# Mutating a minibinder against an IS607 family transposase

The target is an IS607 family transposase from Campylobacterales.

Target sequence, possibly a single domain: MKSSEVLKILKISRVTLWKYVKSGKIRVKTEPNGYYKYNDNDVYALAGIEDQRLNVIYARVSTNKQKQDLQNQMDNNLAFLNAKGISVDKIYSDIKSGMTLDRPGFIQLLSDVMDYKIKAVYVSYKDRLARLSYELVEKLFMGYGTQITIINQYFFYLLFLQLAWTNPNTNKQTFLQISSIKAV

Starting binder: MSLKEQVREAVKEFKKAAFEYMKENGYSQETVDEVAAVITIMEVIIKKSDDGEDLLELYEIMARQIYNELN

Predicted structure:
Amino acid sequence: MKSSEVLKILKISRVTLWKYVKSGKIRVKTEPNGYYKYNDNDVYALAGIEDQRLNVIYARVSTNKQKQDLQNQMDNNLAFLNAKGISVDKIYSDIKSGMTLDRPGFIQLLSDVMDYKIKAVYVSYKDRLARLSYELVEKLFMGYGTQITIINQYFFYLLFLQLAWTNPNTNKQTFLQISSIKAV
Amino acid sequence: MSLKEQVREAVKEFKKAAFEYMKENGYSQETVDEVAAVITIMEVIIKKSDDGEDLLELYEIMARQIYNELN
């Protein structure tokens, strides 16, 4: 996390933060821009708190005709994450083109990320979050310690595994190797 | 003028130039809307951010993505 987040969480001065870094109470890495990245776990351990940031879903469809598809998207993503043991705290959604300005769910998500509230954002596809602006959004979220995970990038991998599995010459070792990748 | 204010002014001028360029070259409304959305995201980021150095890097990303889309 960035220094500003550390100061907010610990409610300490920059001088105190420097002392914690020098004493090794908070581990840091120097990024290419010369700024420190502070270890999240060290900060929360020192604060005596668990990481309270939210795991959230963002879902979007382009038109009101797709409202049932929006609900299916939310339910499928929630079921997928629950099966992985990931609790979802909030869902943001829009019935808007990914190319429009008027996405109030996305704007609220952006605001919450910039308030250091969001641990991870889960989307079905990259273009649900952003199309042209994805790199900008990804860079911003990374800077606020928010991870983006695209759920359905595994769909194409699983389809590849299914095609390999239907090969009559596939052996047990090949199957075990594929199954261990799938578990990640 | 602070770095944040410099980036804000740069985004304002970039917005004007991008919209004029798209109008003169007959881009679709879909493309115009997409570019407008990226710039608005950057404007929201500027309004909420406290650090001008992070904003400069984000401006460079925004400008590159829009430039590549239009060329």
């Amino acid at each position: 996390m960035k220094s500003s987040e550390v100061l907010k969480i610990l409610k300490i001065s920059r001088v105190t933060l420097w002392k914690y870094v020098k004493s090794g109470k908070i581990r840091v890495k120097t990024e290419p821009n010369g700024y420190y990245k502070y270890n999240d776990n060290d900060v929360y351990a020192l604060a005596g708190i668990e990481d309270q940031r939210l795991n959230v879903i963002y879902a979007r469809v382009s038109t009101n005709k797709q409202k049932q598809d929006l609900q299916n998207q939310m339910d499928n993503n929630l079921a997928f994450l629950n099966a992985k043991g990931i609790s979802v705290d909030k869902i943001y959604s829009d019935i808007k083109s990914g190319m429009t300005l008027d996405r109030p769910g996305f704007i609220q998500l952006l605001s919450d990320v910039m308030d250091y509230k969001i641990k991870a954002v889960y989307v079905s596809y990259k273009d649900r979050l952003a199309r042209l602006s994805y790199e900008l959004v990804e860079k911003l979220f990374m800077g606020y310690g928010t991870q983006i995970t695209i759920i359905n990038q595994y769909f194409f991998y699983l389809l590849f595994l299914q095609l390999a599995w239907t090969n009559p010459n596939t052996n047990k070792q090949t199957f075990l190797q594929i199954s261990s990748i799938k578990a990640v | 003028m602070s770095l944040k204010e410099q980036v804000r002014e740069a985004v304002k001028e970039f917005k004007k130039a991008a919209f004029e360029y798209m109008k003169e070259n007959g881009y679709s409304q879909e493309t115009v809307d997409e570019v407008a959305a990226v710039i608005t995201i950057m404007e929201v980021i500027i309004k909420k951010s406290d650090d001008g150095e992070d904003l400069l890097e984000l401006y460079e990303i925004m400008a590159r993505q829009i430039y590549n889309e239009l060329n």

All structures and outcomes here are computed predictions rather than measurements, and real binding may differ.

## Glutamate 34 to tryptophan

Would changing the binder's glutamate 34 to tryptophan help or hurt the interaction? It is predicted to hurt badly. On helix 2, Glu34 forms a salt bridge with target Arg131, hydrogen-bonds to the Leu132 backbone and rests against Met99 and Leu132. The variant has no reliable placement, plausibly because an indole cannot replace the carboxylate. The starting binder remains the reference, the best design so far.

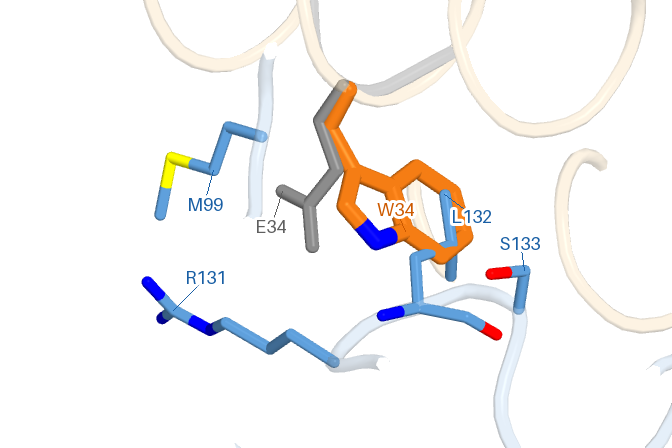
Glutamate 34 to tryptophan, overlaid on the earlier pose, with the old side chain gray, the new one orange, and target Met99, Arg131, Leu132 and Ser133 blue. Only one of the repeated predictions is pictured each time, with dashes for its possible hydrogen bonds; some don't hold up in repeat predictions, and the text doesn't count them.

## Lysine 48 to arginine

Relative to the reference, would lysine 48 to arginine be expected to raise or lower binding? Probably neither. Both side chains reach from helix 2 to target Ser111 and Met114 and pair with Asp115. Arginine adds hydrogen bonds to Ser111 without evident benefit, so lysine stays.

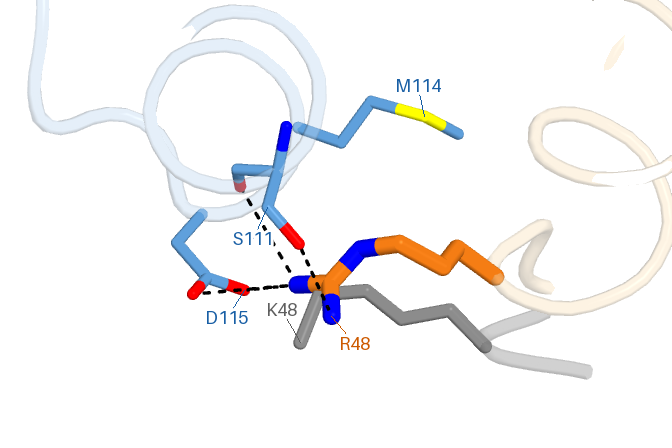
Lysine 48 to arginine, beside target Ser111, Met114 and Asp115.

## Glutamate 53 to phenylalanine

Can you tell whether glutamate 53 to phenylalanine damages the interface? Predicted binding holds. Glu53, on helix 3, has no lasting partner, whereas the ring reaches target Leu140, Gly143 and Tyr144, and binder Asp50 gains a hydrogen bond to target Tyr116. Losses may offset this: binder Glu30 gives up its salt bridge to target Arg131, and binder Leu58 leaves Leu140. The mutation is dropped.

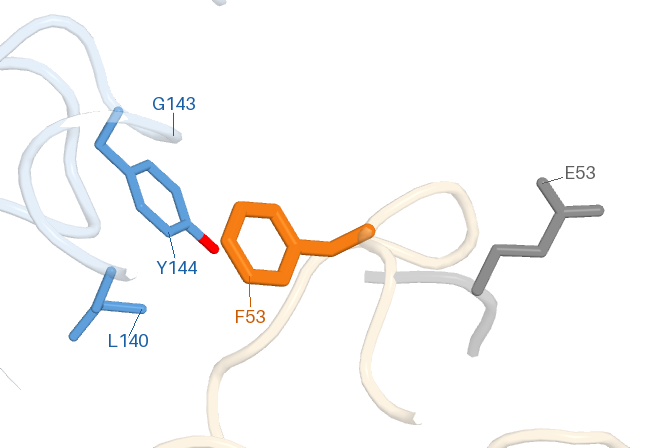
Glutamate 53 to phenylalanine near target Leu140, Gly143 and Tyr144, with the old binder overlaid on the new pose.

## Valine 35 to leucine

Does valine 35 to leucine help or hurt? It hurts, according to the prediction. Val35, on helix 2, only grazes target Leu132, yet leucine leaves the binder's placement uncertain. So faint a contact does not explain the decline. Valine stays.

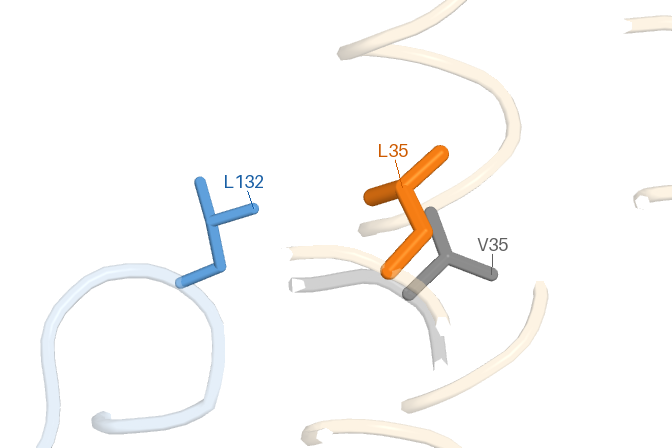
Valine 35 to leucine, beside target Leu132.

## Valine 38 to alanine

Should we expect valine 38 to alanine to raise or lower binding? Raise it, most likely. Valine on helix 2 presses against target Leu132 and Ser133, while alanine merely brushes them and Leu136. The smaller residue may let helix 3 settle closer: binder Met62 now meets target Leu136, and binder Gln65 meets Leu132 and Ser133. Although binder Glu30 and Thr40 lose packing and Glu34 loses its hydrogen bond, this variant becomes the reference.

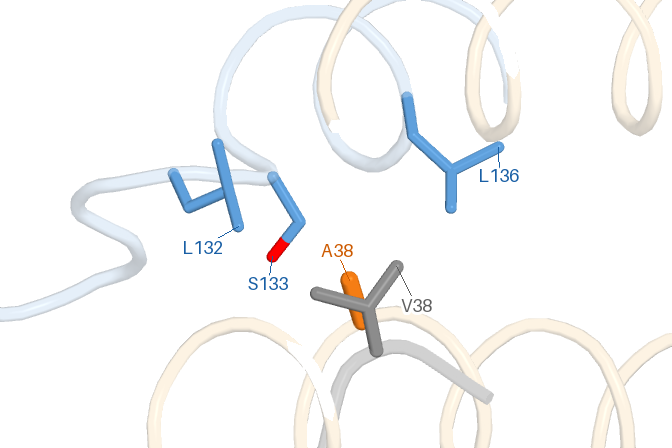
Valine 38 to alanine, facing target Leu132, Ser133 and Leu136.

## Valine 44 to glycine

Does valine 44 to glycine damage the interface? Yes, predicted binding suffers greatly. Val44 lies against target Ile107 and Leu110, and with glycine no convincing complex emerges. Glycine removes that hydrophobic cover and may also loosen helix 2. We keep valine.

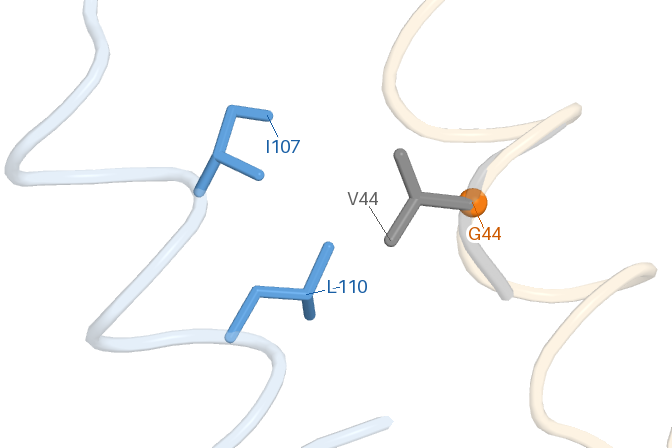
Valine 44 to glycine, overlaid on the earlier pose beside target Ile107 and Leu110.

## Glutamate 34 to phenylalanine

Would glutamate 34 to phenylalanine help or hurt? It is expected to hurt severely. In the current reference, Glu34 pairs with target Arg103 and leans on Arg131 and Leu132. The variant cannot be placed with confidence, again suggesting that an aromatic ring is a poor substitute for negative charge among arginines. Glutamate stays.

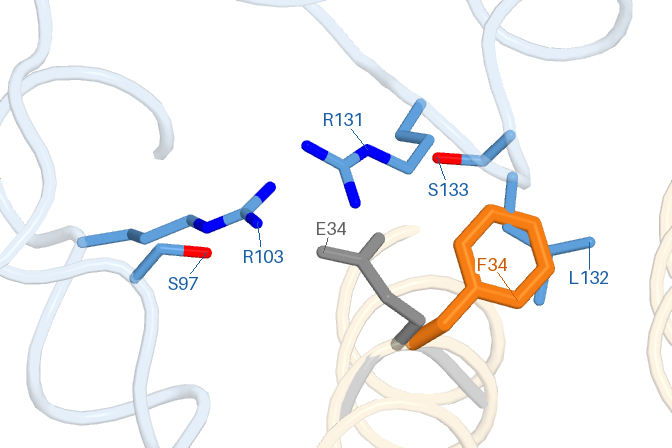
Glutamate 34 to phenylalanine, overlaid on the earlier pose near target Arg103, Arg131 and Leu132.

## Alanine 37 to histidine

Would alanine 37 to histidine raise or lower predicted binding? Most likely raise it. Ala37, on helix 2, hardly reaches target Thr100. Histidine nestles against target Arg103, Phe106 and Ala130 and hydrogen-bonds to the Leu129 backbone, so its polar ring appears to fill unused, partly polar space. Binder Glu34 also gains a hydrogen bond to the target's Arg131 backbone, and binder Ile41 reaches target Leu110. This is the new reference.

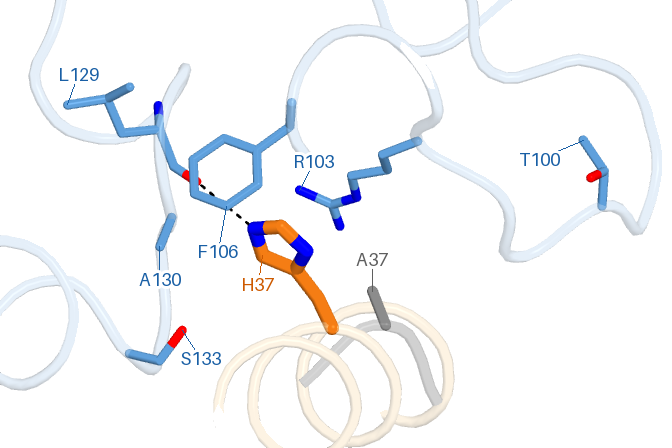
Alanine 37 to histidine, among target Thr100, Arg103, Phe106, Leu129 and Ala130.

## Isoleucine 45 to glutamine

Would you say isoleucine 45 to glutamine damages the interface? Yes, modelled binding falls sharply. Ile45 extends from helix 2 onto target Leu140, and the variant finds no dependable arrangement. Burying an amide against this greasy surface is probably costly, so isoleucine remains.

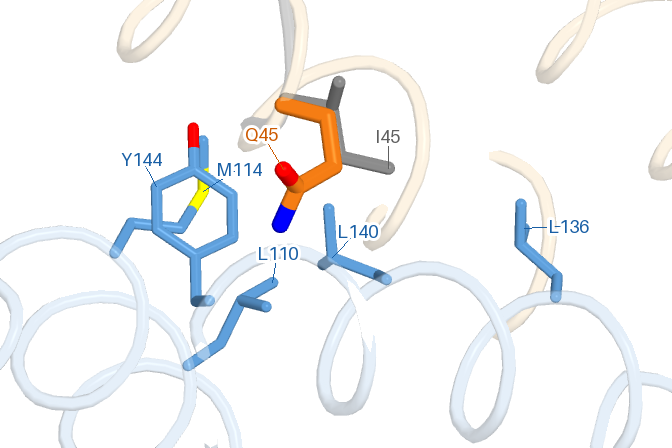
Isoleucine 45 to glutamine, overlaid on the earlier pose near target Met114, Leu136, Leu140 and Tyr144.

## Arginine 64 to isoleucine

Will arginine 64 to isoleucine help or hurt? The prediction is that it hurts. Arg64, on helix 3, forms a salt bridge with target Glu135, while isoleucine makes no consistent contact. Losing the charge pair is the likely cost, and arginine is retained.

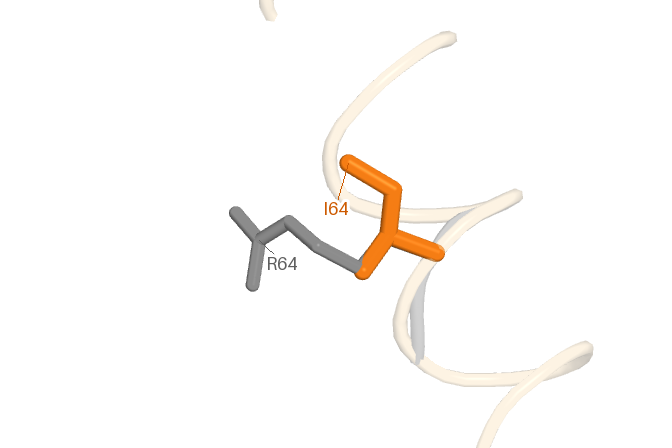
Arginine 64 to isoleucine, with the old binder overlaid on the new pose and no target residue near enough to draw.

## Glutamate 57 to glutamine

Compared with the reference, should glutamate 57 to glutamine raise or lower binding? Neither; it is expected to stay about level. The salt bridge from this helix 3 position to target Lys139 fades to a glancing contact, suggesting that this particular pair contributes little. The reference stands.

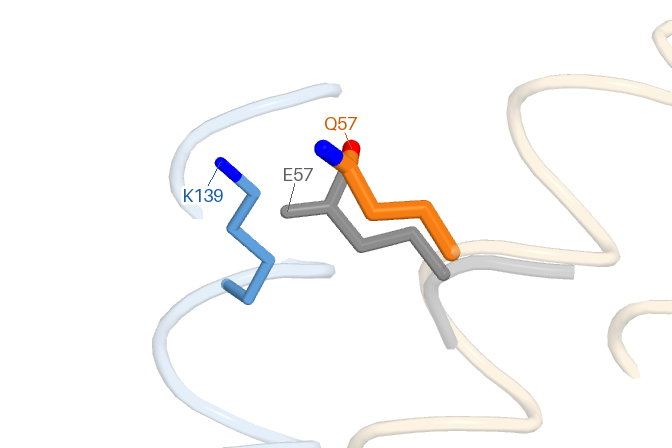
Glutamate 57 to glutamine, beside target Lys139.

## Glutamate 34 to methionine

Is glutamate 34 to methionine damaging to the interface? Yes, the computed loss is large. Methionine is flexible and nearer glutamate's size, but cannot reproduce its salt bridge to target Arg103 or its hydrogen bond to the Arg131 backbone. No trustworthy pose results, which points to missing polar chemistry more than excess bulk. Glutamate stays.

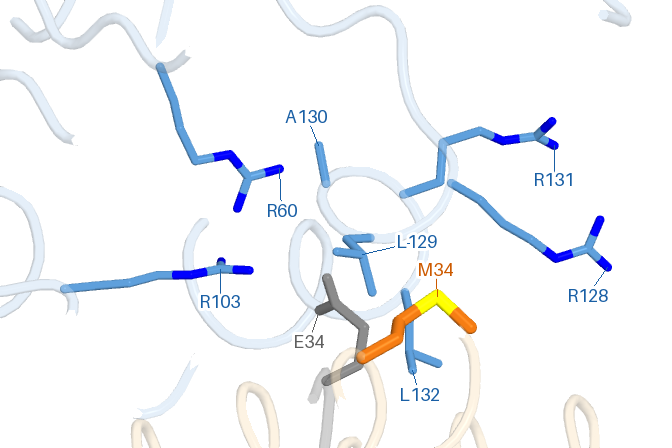
Glutamate 34 to methionine, near target Arg60, Arg103, Arg131 and Leu132.

## Aspartate 54 to phenylalanine

Would aspartate 54 to phenylalanine help or hurt? It is predicted to help. Asp54, on helix 3, has no regular partner, but the ring lies against target Gly143, whose lack of a side chain probably leaves room. Binder Ile45 gains target Tyr144 and binder Leu58 gains Leu140, while binder Ile41, Val44 and Lys48 lose target Leu110, Ile107 and Ser111, respectively. The variant becomes the reference.

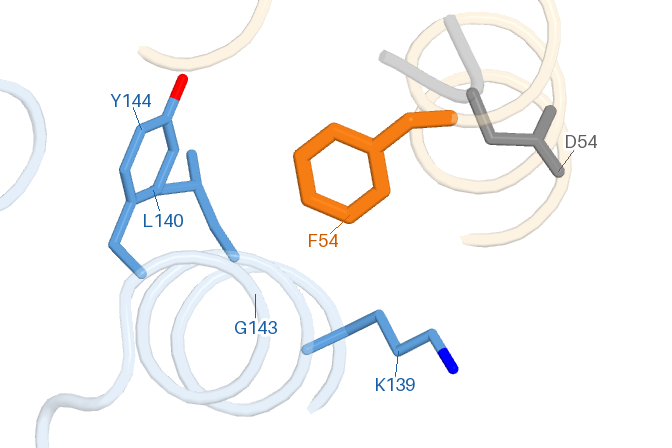
Aspartate 54 to phenylalanine, facing target Lys139, Leu140, Gly143 and Tyr144.

## Leucine 58 to valine

Is leucine 58 to valine expected to raise or lower binding? Lower it, most likely by a lot. From helix 3, Leu58 spans target Leu136, Lys139 and Leu140, but the shorter valine reaches only Leu136. The binder seems to shift: helix 2 gains packing at target Ile107 and Leu110, while binder Ile45 and Phe54 leave target Tyr144 and Gly143, and binder Gln65 loses its hydrogen bond to Leu132. We keep leucine.

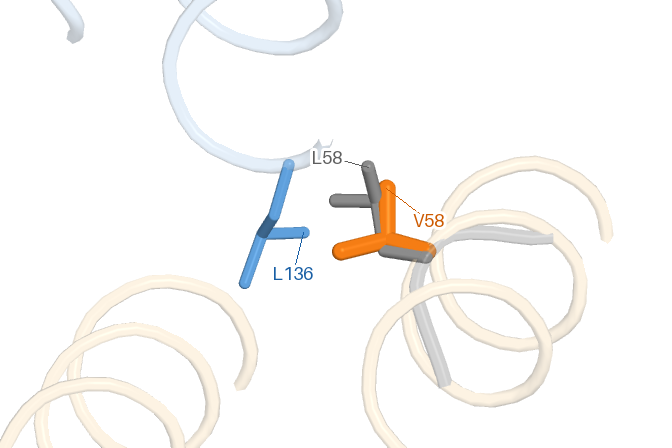
Leucine 58 to valine beside target Leu136, with the old binder overlaid on the new pose.

## Glutamine 65 to asparagine

Can you tell whether glutamine 65 to asparagine harms the interface? Binding is predicted to hold. Gln65, on helix 3, hydrogen-bonds to the target backbone at Leu132 and Leu136 and sits against Leu132, Ser133 and Glu135. The shorter asparagine only skims these residues, so the contacts leave the tolerance unexplained. The reference is unchanged.

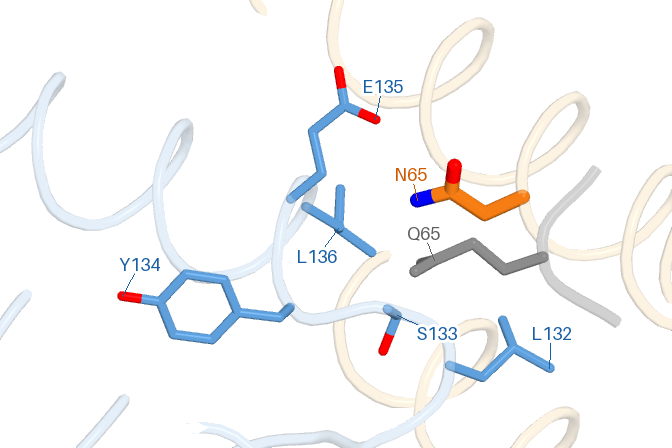
Glutamine 65 to asparagine, near target Leu132, Ser133, Glu135 and Leu136.

## Glutamate 69 to leucine

Does glutamate 69 to leucine help or hurt? It hurts predicted binding. Near the end of helix 3, either residue touches target Leu132, but only glutamate pairs with Arg131. That lost salt bridge may explain the decline, along with binder Gln65 no longer resting on Leu132. Glutamate is kept.

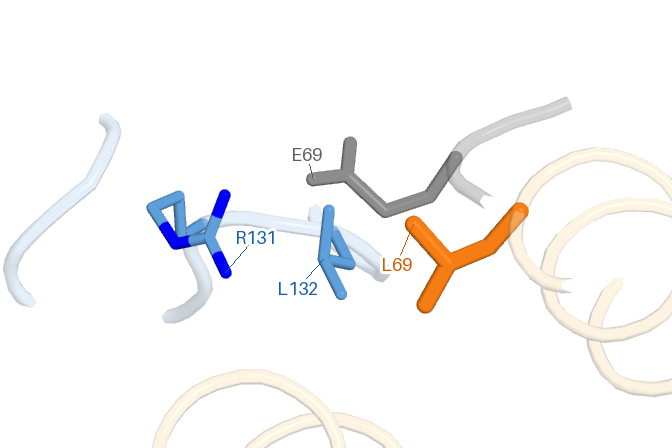
Glutamate 69 to leucine, beside target Arg131 and Leu132.

## What does this target want from a binder?

The best design combines valine 38 to alanine, alanine 37 to histidine and aspartate 54 to phenylalanine. It is predicted to be far better than the start, with a confidently modelled interface.

Final binder: MSLKEQVREAVKEFKKAAFEYMKENGYSQETVDEVAHAITIMEVIIKKSDDGEFLLELYEIMARQIYNELN

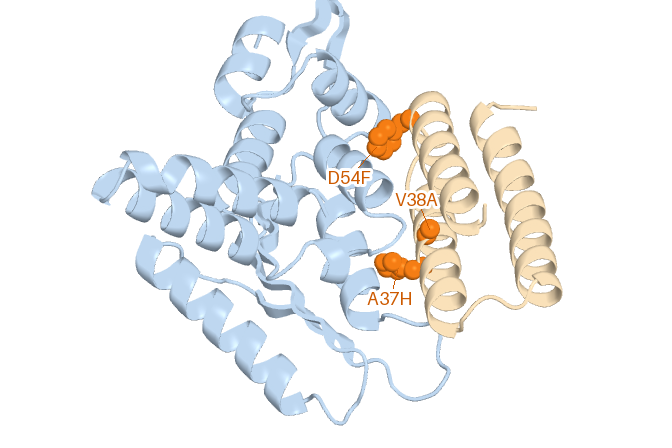
The final complex, with the target pale blue, the binder pale orange and side chains that differ from the start as orange spheres.

The predictions favor a hydrophobic center, with binder Ile41, Val44, Ile45, Leu58, Ile61 and Met62 covering the target surface around Phe106, Leu110, Met114, Leu136 and Leu140. Within it, they argue strongly against glycine at 44, a polar amide at 45 or the shorter valine at 58. Around that center they prefer small alanine at binder position 38, a hydrogen-bonding ring at 37, an aromatic ring at 54, and valine over leucine at 35.

Among the binder's charges, the predictions most strongly favor glutamate at 34, beside target Arg103 and Arg131, where every hydrophobic replacement tried fares far worse. They also favor binder Arg64 opposite target Glu135 and binder Glu69 opposite target Arg131. Binder positions 48, 57 and 65 tolerate the conservative mutations tried, and extra contact at 53 brings no clear gain, so each contact is best judged by how the whole interface responds.